Researcher: A lone tryptophan sits in the tail of this target, a ParE-like toxin from a Prosthecobacter type II ParDE toxin-antitoxin system.

The target sequence is: MKVAYHAEAQNDFNEIMATLEDISEQHADQFEKEFQQELSKAQKNPFHFHRLTNSSNKRRANIKRYHHHFIYEVDEIANEIRILIIKHDRRHPSYGLNRRWPEV

The starting minibinder, 85 residues long, is: MREDIEKAAELIARLLEEFEENLSEVTEEDIERAKEALGEEAKKIAGNRKFRIALNFIKQAGEPESFITALRFMYNLLREELEKQ

Predicted structure:
Amino acid sequence: MKVAYHAEAQNDFNEIMATLEDISEQHADQFEKEFQQELSKAQKNPFHFHRLTNSSNKRRANIKRYHHHFIYEVDEIANEIRILIIKHDRRHPSYGLNRRWPEV
Amino acid sequence: MREDIEKAAELIARLLEEFEENLSEVTEEDIERAKEALGEEAKKIAGNRKFRIALNFIKQAGEPESFITALRFMYNLLREELEKQ
Repeated sequence: MKVAYHAEAQNDFNEIMATLEDISEQHADQFEKEFQQELSKAQKNPFHFHRLTNSSNKRRANIKRYHHHFIYEVDEIANEIRILIIKHDRRHPSYGLNRRWPEV
Repeated sequence: MREDIEKAAELIARLLEEFEENLSEVTEEDIERAKEALGEEAKKIAGNRKFRIALNFIKQAGEPESFITALRFMYNLLREELEKQ
């Protein structure tokens, strides 16, 4: 499947990368690699990861080493994974849930 | 490096204007052609991690709305860098 990022999810990723770069370039590189690995799993099987709740159309993929996760939706018509939120596991559960797709 | 950033920003601004005015007419071929032009124009700045990541968002986008969103993100990064210099 194709991948689309919400504008705020692009900001989320950029902020996380900046934080990790302050620790070391190696941490930033490893996070990016592990993010892409989990993203690839979702692209091959969009329903691989569990729903946030039983009634939610949002799914959560964990980047366990770094204690982060991303939340995405599947748009079967566009054949697209829509990444809404990328956040640390300790961030408030409501962070980013008010985001609306699309923004154009 | 400044000239390279300016050139990339100018190209993205033109792509945004063109695509936003004709959103319903944009084809996959139009998007792929724009990706190729931007990749070539931005190759000298792609060594910078933040610009490389922004370019990756653009390359991954397959739909006109997603592509425009990724272009705006990179444009904002480029403008922020120009303001520092």

How do they meet?

Modeller: All structures here, and all judgments that binding rises, falls or holds, are computed rather than measured. The binder's third and fourth helices lie against the target's first strand and adjoining helices. Each variant is compared with the baseline, the best design so far.

Researcher: What does Ala42Val + Asn48Glu + Glu63Leu do?

Modeller: The calculation is indifferent to it. Binder positions 42 and 48 make no lasting target contact before or after. In the binder's loop, Leu63 gives up glutamate's salt bridge to target Lys2 and contact with Ala78, but rests against Glu80 without a charge conflict. Loss and relief may cancel.

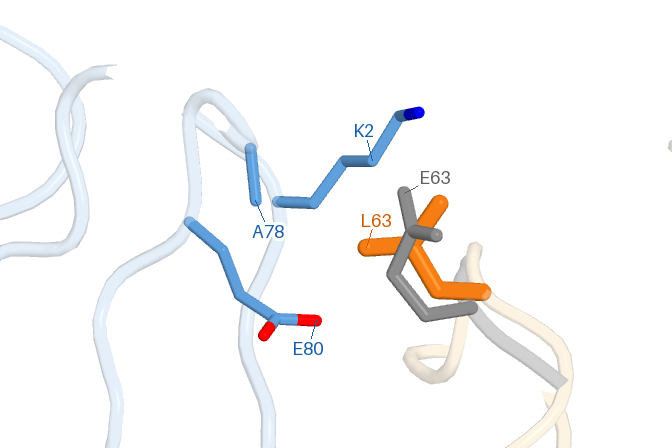
Glu63Leu beside target Lys2, Ala78 and Glu80, with the old side chain gray, the new one orange and target residues blue. In every panel, a dashed line is a polar contact in that particular model; a bond that most other predictions lack is treated as absent in the text.

Researcher: And Phe57Leu + Glu63Leu + Leu77Asp?

Modeller: It is strongly disfavored by the calculation, which finds no reliable binding arrangement. Phe57, on binder helix 3, normally lies against target Tyr5, Gln10 and Phe13. Leucine may fill that aromatic patch poorly, while Asp77 could destabilize helix 4. Their effects cannot be separated.

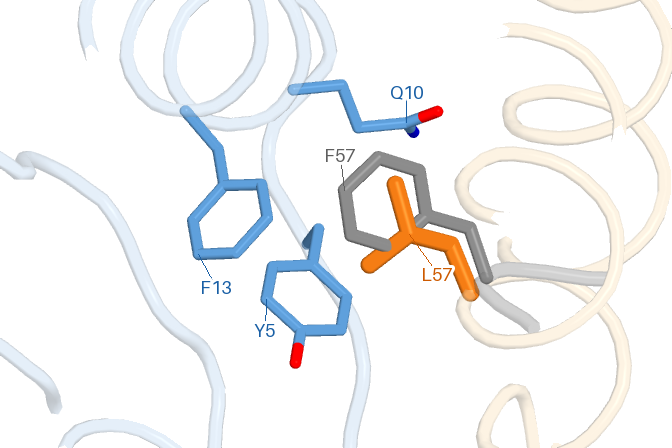
Phe57Leu with target Tyr5, Gln10 and Phe13, overlaid on the baseline pose.

Researcher: How about Phe57Arg + Phe73Lys + Leu77Gln?

Modeller: This is heavily disfavored, and its placement is uncertain. Besides Phe57, it removes Phe73, which covers target Gln10, Asn11 and Asn14 from binder helix 4. Replacing both rings with charges that are costly to bury plausibly undermines the interface.

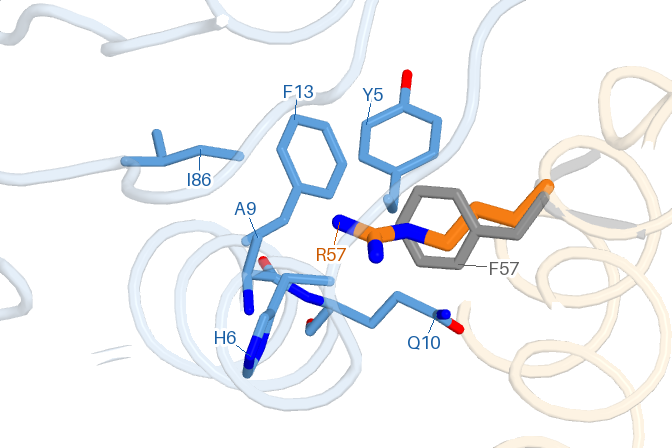
Phe57Arg near target Tyr5, Gln10 and Phe13, superimposed on the baseline pose.

Researcher: What happens with Glu63Ser + Ser66Thr?

Modeller: The calculation sees little difference. Ser63 loses the bridge to target Lys2 and only grazes Glu80. Thr66 keeps serine's contact with target Ala4 but not its hydrogen bond to Glu80, so neither polar link seems essential.

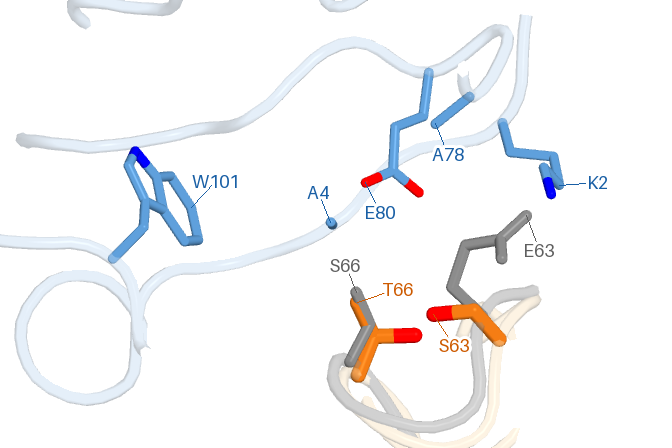
Glu63Ser + Ser66Thr among target Lys2, Ala4, Ala78, Glu80 and Trp101.

Researcher: What about Gln60Tyr + Thr69Trp + Phe73Tyr?

Modeller: The calculation disfavors it sharply and settles on no dependable complex. In the baseline, binder Gln60 hydrogen-bonds to target Tyr5, Thr69 rests on little Ala7, and Phe73 covers the target's first helix. All three grow, so crowding is a reasonable guess.

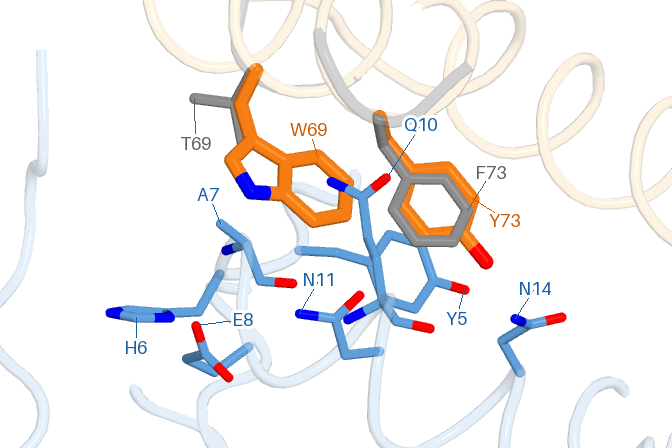
Thr69Trp + Phe73Tyr near target Ala7, Gln10, Asn11 and Asn14, laid over the baseline pose.

Researcher: How does Arg49Pro + Arg52Lys + Gln60Tyr fare?

Modeller: It is strongly disfavored, with no trustworthy docking. Binder Arg49 ordinarily lies on target Met17 and pairs with acidic Glu21, Glu25, Asp29 and Glu32, the last shared with binder Arg52. Proline cannot supply that charge and may distort helix 3, though the other substitutions could contribute.

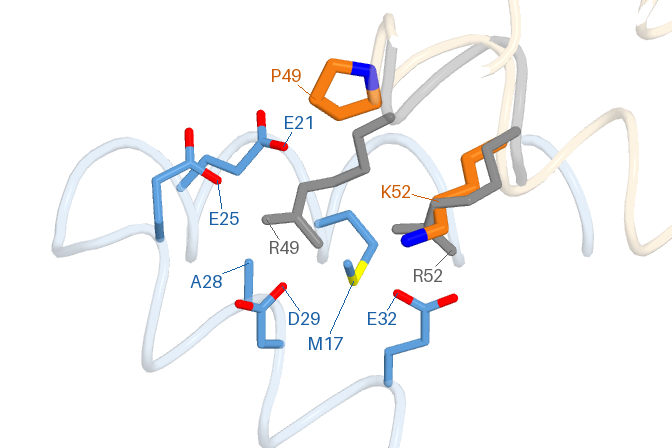
Arg49Pro + Arg52Lys facing target Met17, Glu21, Glu25, Asp29 and Glu32, set on the baseline pose.

Researcher: And Glu28Asp + Arg49Leu + Asn56Ile?

Modeller: It too is disfavored by a wide margin, leaving the binder's position unresolved. In the baseline, binder Glu28 makes no stable contact and Asn56 only brushes target Glu32. That makes Arg49 the likeliest loss: leucine suits a helix but offers the acidic cluster no countercharge.

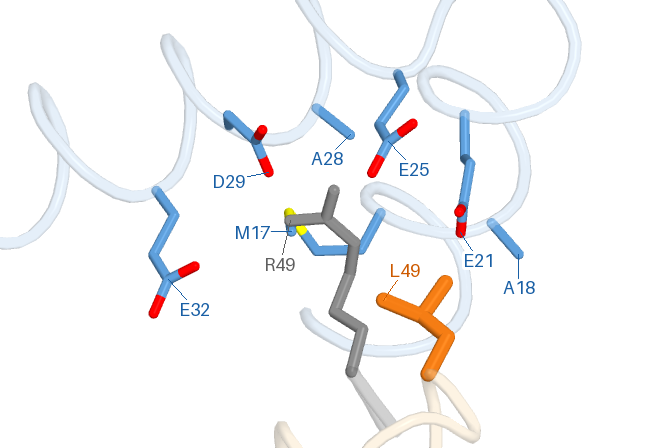
Arg49Leu near target Met17, Glu21, Glu25, Asp29 and Glu32.

Researcher: What comes of Lys50Gln + Ser66Arg?

Modeller: The calculation disfavors it. Binder position 50 skims target Asn14 either way. Arg66 keeps the Ala4 contact, reaches target Trp101 and forms a salt bridge with Glu80, but also approaches positively charged Arg82. Binder Gln60 and Glu65 lose their packing against target Tyr5 and Val104, respectively. Repulsion and displacement may outweigh the new bridge.

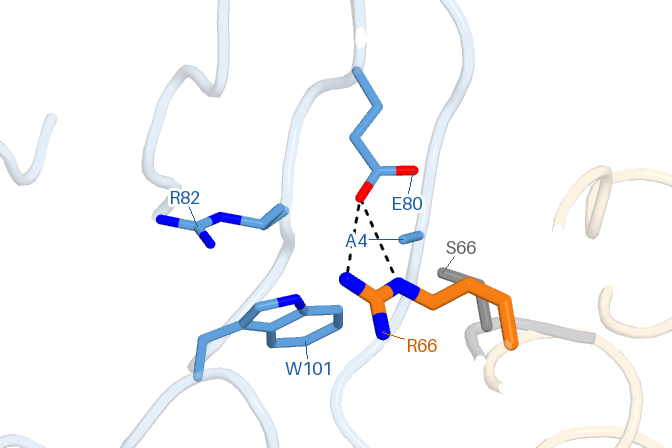
Ser66Arg among target Ala4, Glu80, Arg82 and Trp101.

Researcher: How does Phe57Met + Thr69Ile + Phe73Leu compare?

Modeller: It is disfavored by the calculation. Met57 retains target Tyr5 and Gln10 but misses Phe13. Leu73 meets Ala7 and Gln10, abandoning Asn11 and Asn14, while Ile69 moves from Ala7 to Val104. Hydrophobicity alone seems a poor substitute for broad, flat rings.

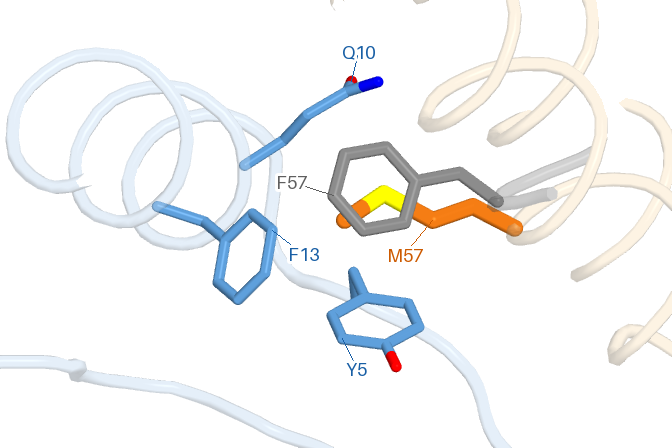
Phe57Met beside target Tyr5, Gln10 and Phe13.

Researcher: What about Glu63Asp + Glu65Thr + Phe73Arg?

Modeller: This is disfavored, and the modelled arrangement is too doubtful to read. Asp63 shortens the acid that reached target Lys2, Thr65 replaces a residue touching Val104, and Arg73 puts charge where a ring covered neutral amides. The last is my suspect, though it is not isolated.

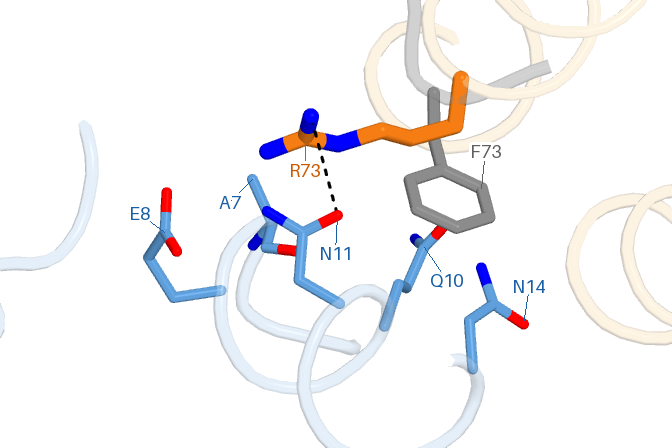
Phe73Arg near target Ala7, Gln10, Asn11 and Asn14.

Researcher: And Glu63Leu + Ala70His?

Modeller: The calculation strongly favors it, and it becomes the baseline. Ala70, on binder helix 4, hardly reached target Gln10. His70 lies against Ala4 and Tyr5 and hydrogen-bonds to the Tyr5 backbone, suiting a strand edge with exposed polar groups. Leu63 nestles against target Ala78 and Glu80.

Binder Gln60 gains a backbone-to-backbone hydrogen bond with target Val3, and the binder's own Glu32 takes over the bridge to Lys2, although binder Lys35 brings a like charge nearby. Glu63Leu appeared in a neutral variant earlier, so I infer that histidine matters more.

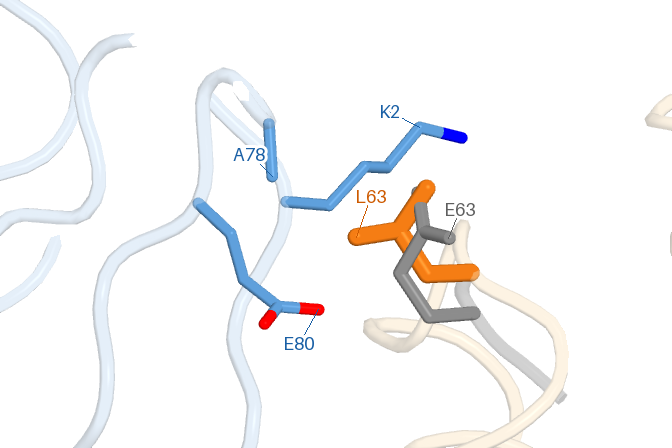
Glu63Leu with target Lys2, Ala78 and Glu80.

Researcher: From there, what does Glu25Thr + Glu65Ala do?

Modeller: The calculation rates it about level, so the baseline stays. Binder position 25, in helix 1, remains off the interface. Glu65 has no persistent contact in this baseline, and Ala65 touches target Val104, apparently to little effect.

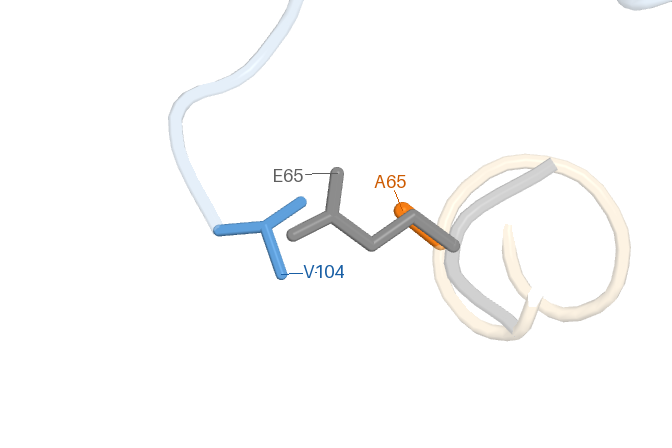
Glu65Ala beside target Val104.

Researcher: And Leu63Ser + Glu65Arg + His70Ala?

Modeller: That combination is disfavored by the calculation. Ala70 gives up the packing and hydrogen bond at the target's strand, and Ser63 scarcely reaches Glu80. Binder Gln60's backbone bond and binder Glu32's salt bridge also disappear. Arg65 finds target Pro102 and Thr69 gains a hydrogen bond with Gln10, seemingly too little compensation.

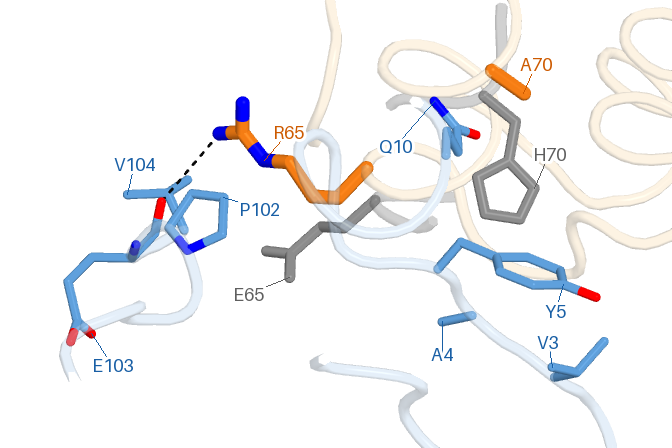
His70Ala + Glu65Arg with target Ala4, Tyr5, Gln10 and Pro102.

Researcher: What of Leu23Arg + Gly47Lys + Lys50Pro?

Modeller: It is favored by the calculation and carried forward as the baseline. None of the new residues contacts the target consistently, and position 50 loses its glancing touch on Asn14. Yet binder Glu65, Ser66 and Thr69 now gather against target Trp101. Proline near the start of helix 3 might adjust the fold, but the contacts do not explain the shift or identify its cause.

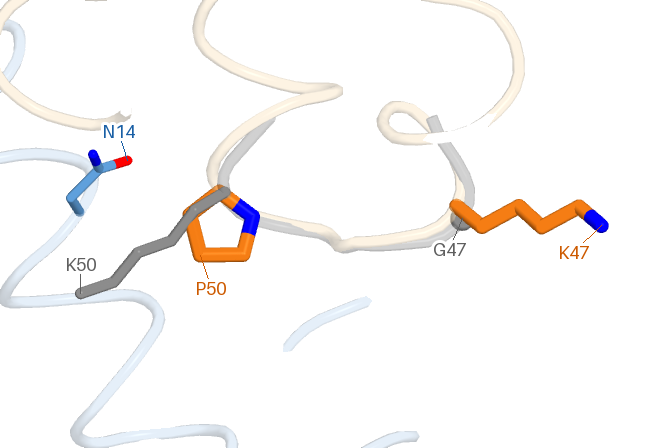
Lys50Pro + Gly47Lys, with target Asn14.

Researcher: How does Leu63Arg + Glu65Ser + His70Ala turn out?

Modeller: The calculation disfavors it heavily. Arg63 forms salt bridges with target Asp75 and Glu80, but Ser65 lets go of Trp101 and Ala70 leaves Ala4 and Tyr5. Binder Gln60's backbone bond and the bridge to target Lys2 vanish too. Extra charge pairing apparently cannot replace that hold on the strand.

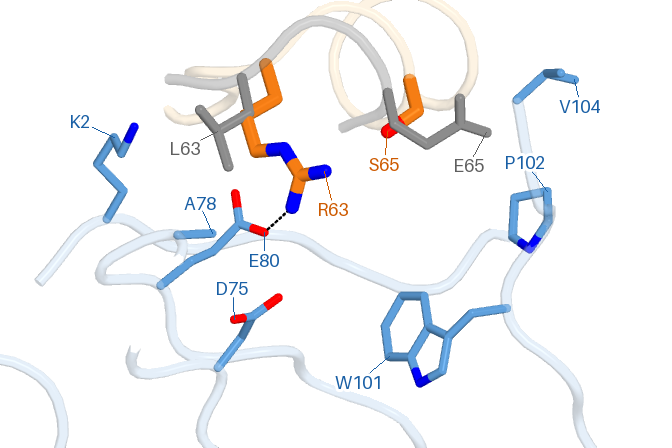
Leu63Arg + Glu65Ser near target Asp75, Ala78, Glu80, Trp101 and Val104.

Researcher: And Glu65Phe + His70Ala?

Modeller: It is strongly disfavored. Phe65 meets target Pro102 instead of Trp101, which binder Ser66 and Thr69 also release. Ala70 again loses the strand contacts, this time with Leu63 retained. Every reversion to alanine fares worse, supporting a role for His70, although position 65 always changes alongside it.

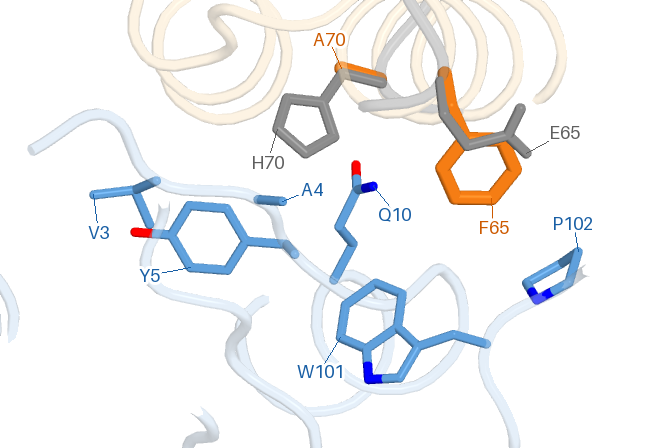
His70Ala + Glu65Phe with target Ala4, Tyr5, Gln10, Trp101 and Pro102.

Researcher: Which design is best overall?

Modeller: The one carrying Leu23Arg + Gly47Lys + Lys50Pro + Glu63Leu + Ala70His. The calculation strongly favors it over the start and models its interface with confidence.

Its sequence is: MREDIEKAAELIARLLEEFEENRSEVTEEDIERAKEALGEEAKKIAKNRPFRIALNFIKQAGLPESFITHLRFMYNLLREELEKQ

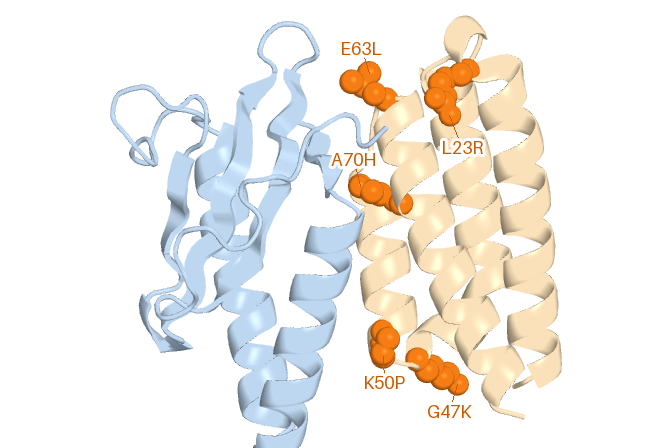
The final complex, with the target pale blue, the binder pale orange and side chains that differ from the start as orange spheres.

Researcher: So what does this target want from a binder?

Modeller: Bearing in mind that the substitutions come in groups, the predictions favor arginine at binder position 49 facing the target's acidic cluster, supported by Arg52. They favor phenylalanine at 57 and 73 against the target's first helix, with hydrophobic Ile53 on Phe13 and Met17. Along the target's first strand, they favor side chains that both pack and hydrogen-bond, namely Gln60 and His70. Leucine suits position 63, though it is not uniquely tolerated, and small Ser66 and Thr69 join Glu65 against target Trp101.

The predictions argue against removing the charge at 49, trading either phenylalanine for an aliphatic or charged side chain, enlarging 60, 69 and 73 together, placing arginine at 66 near target Arg82, or shrinking His70 to alanine.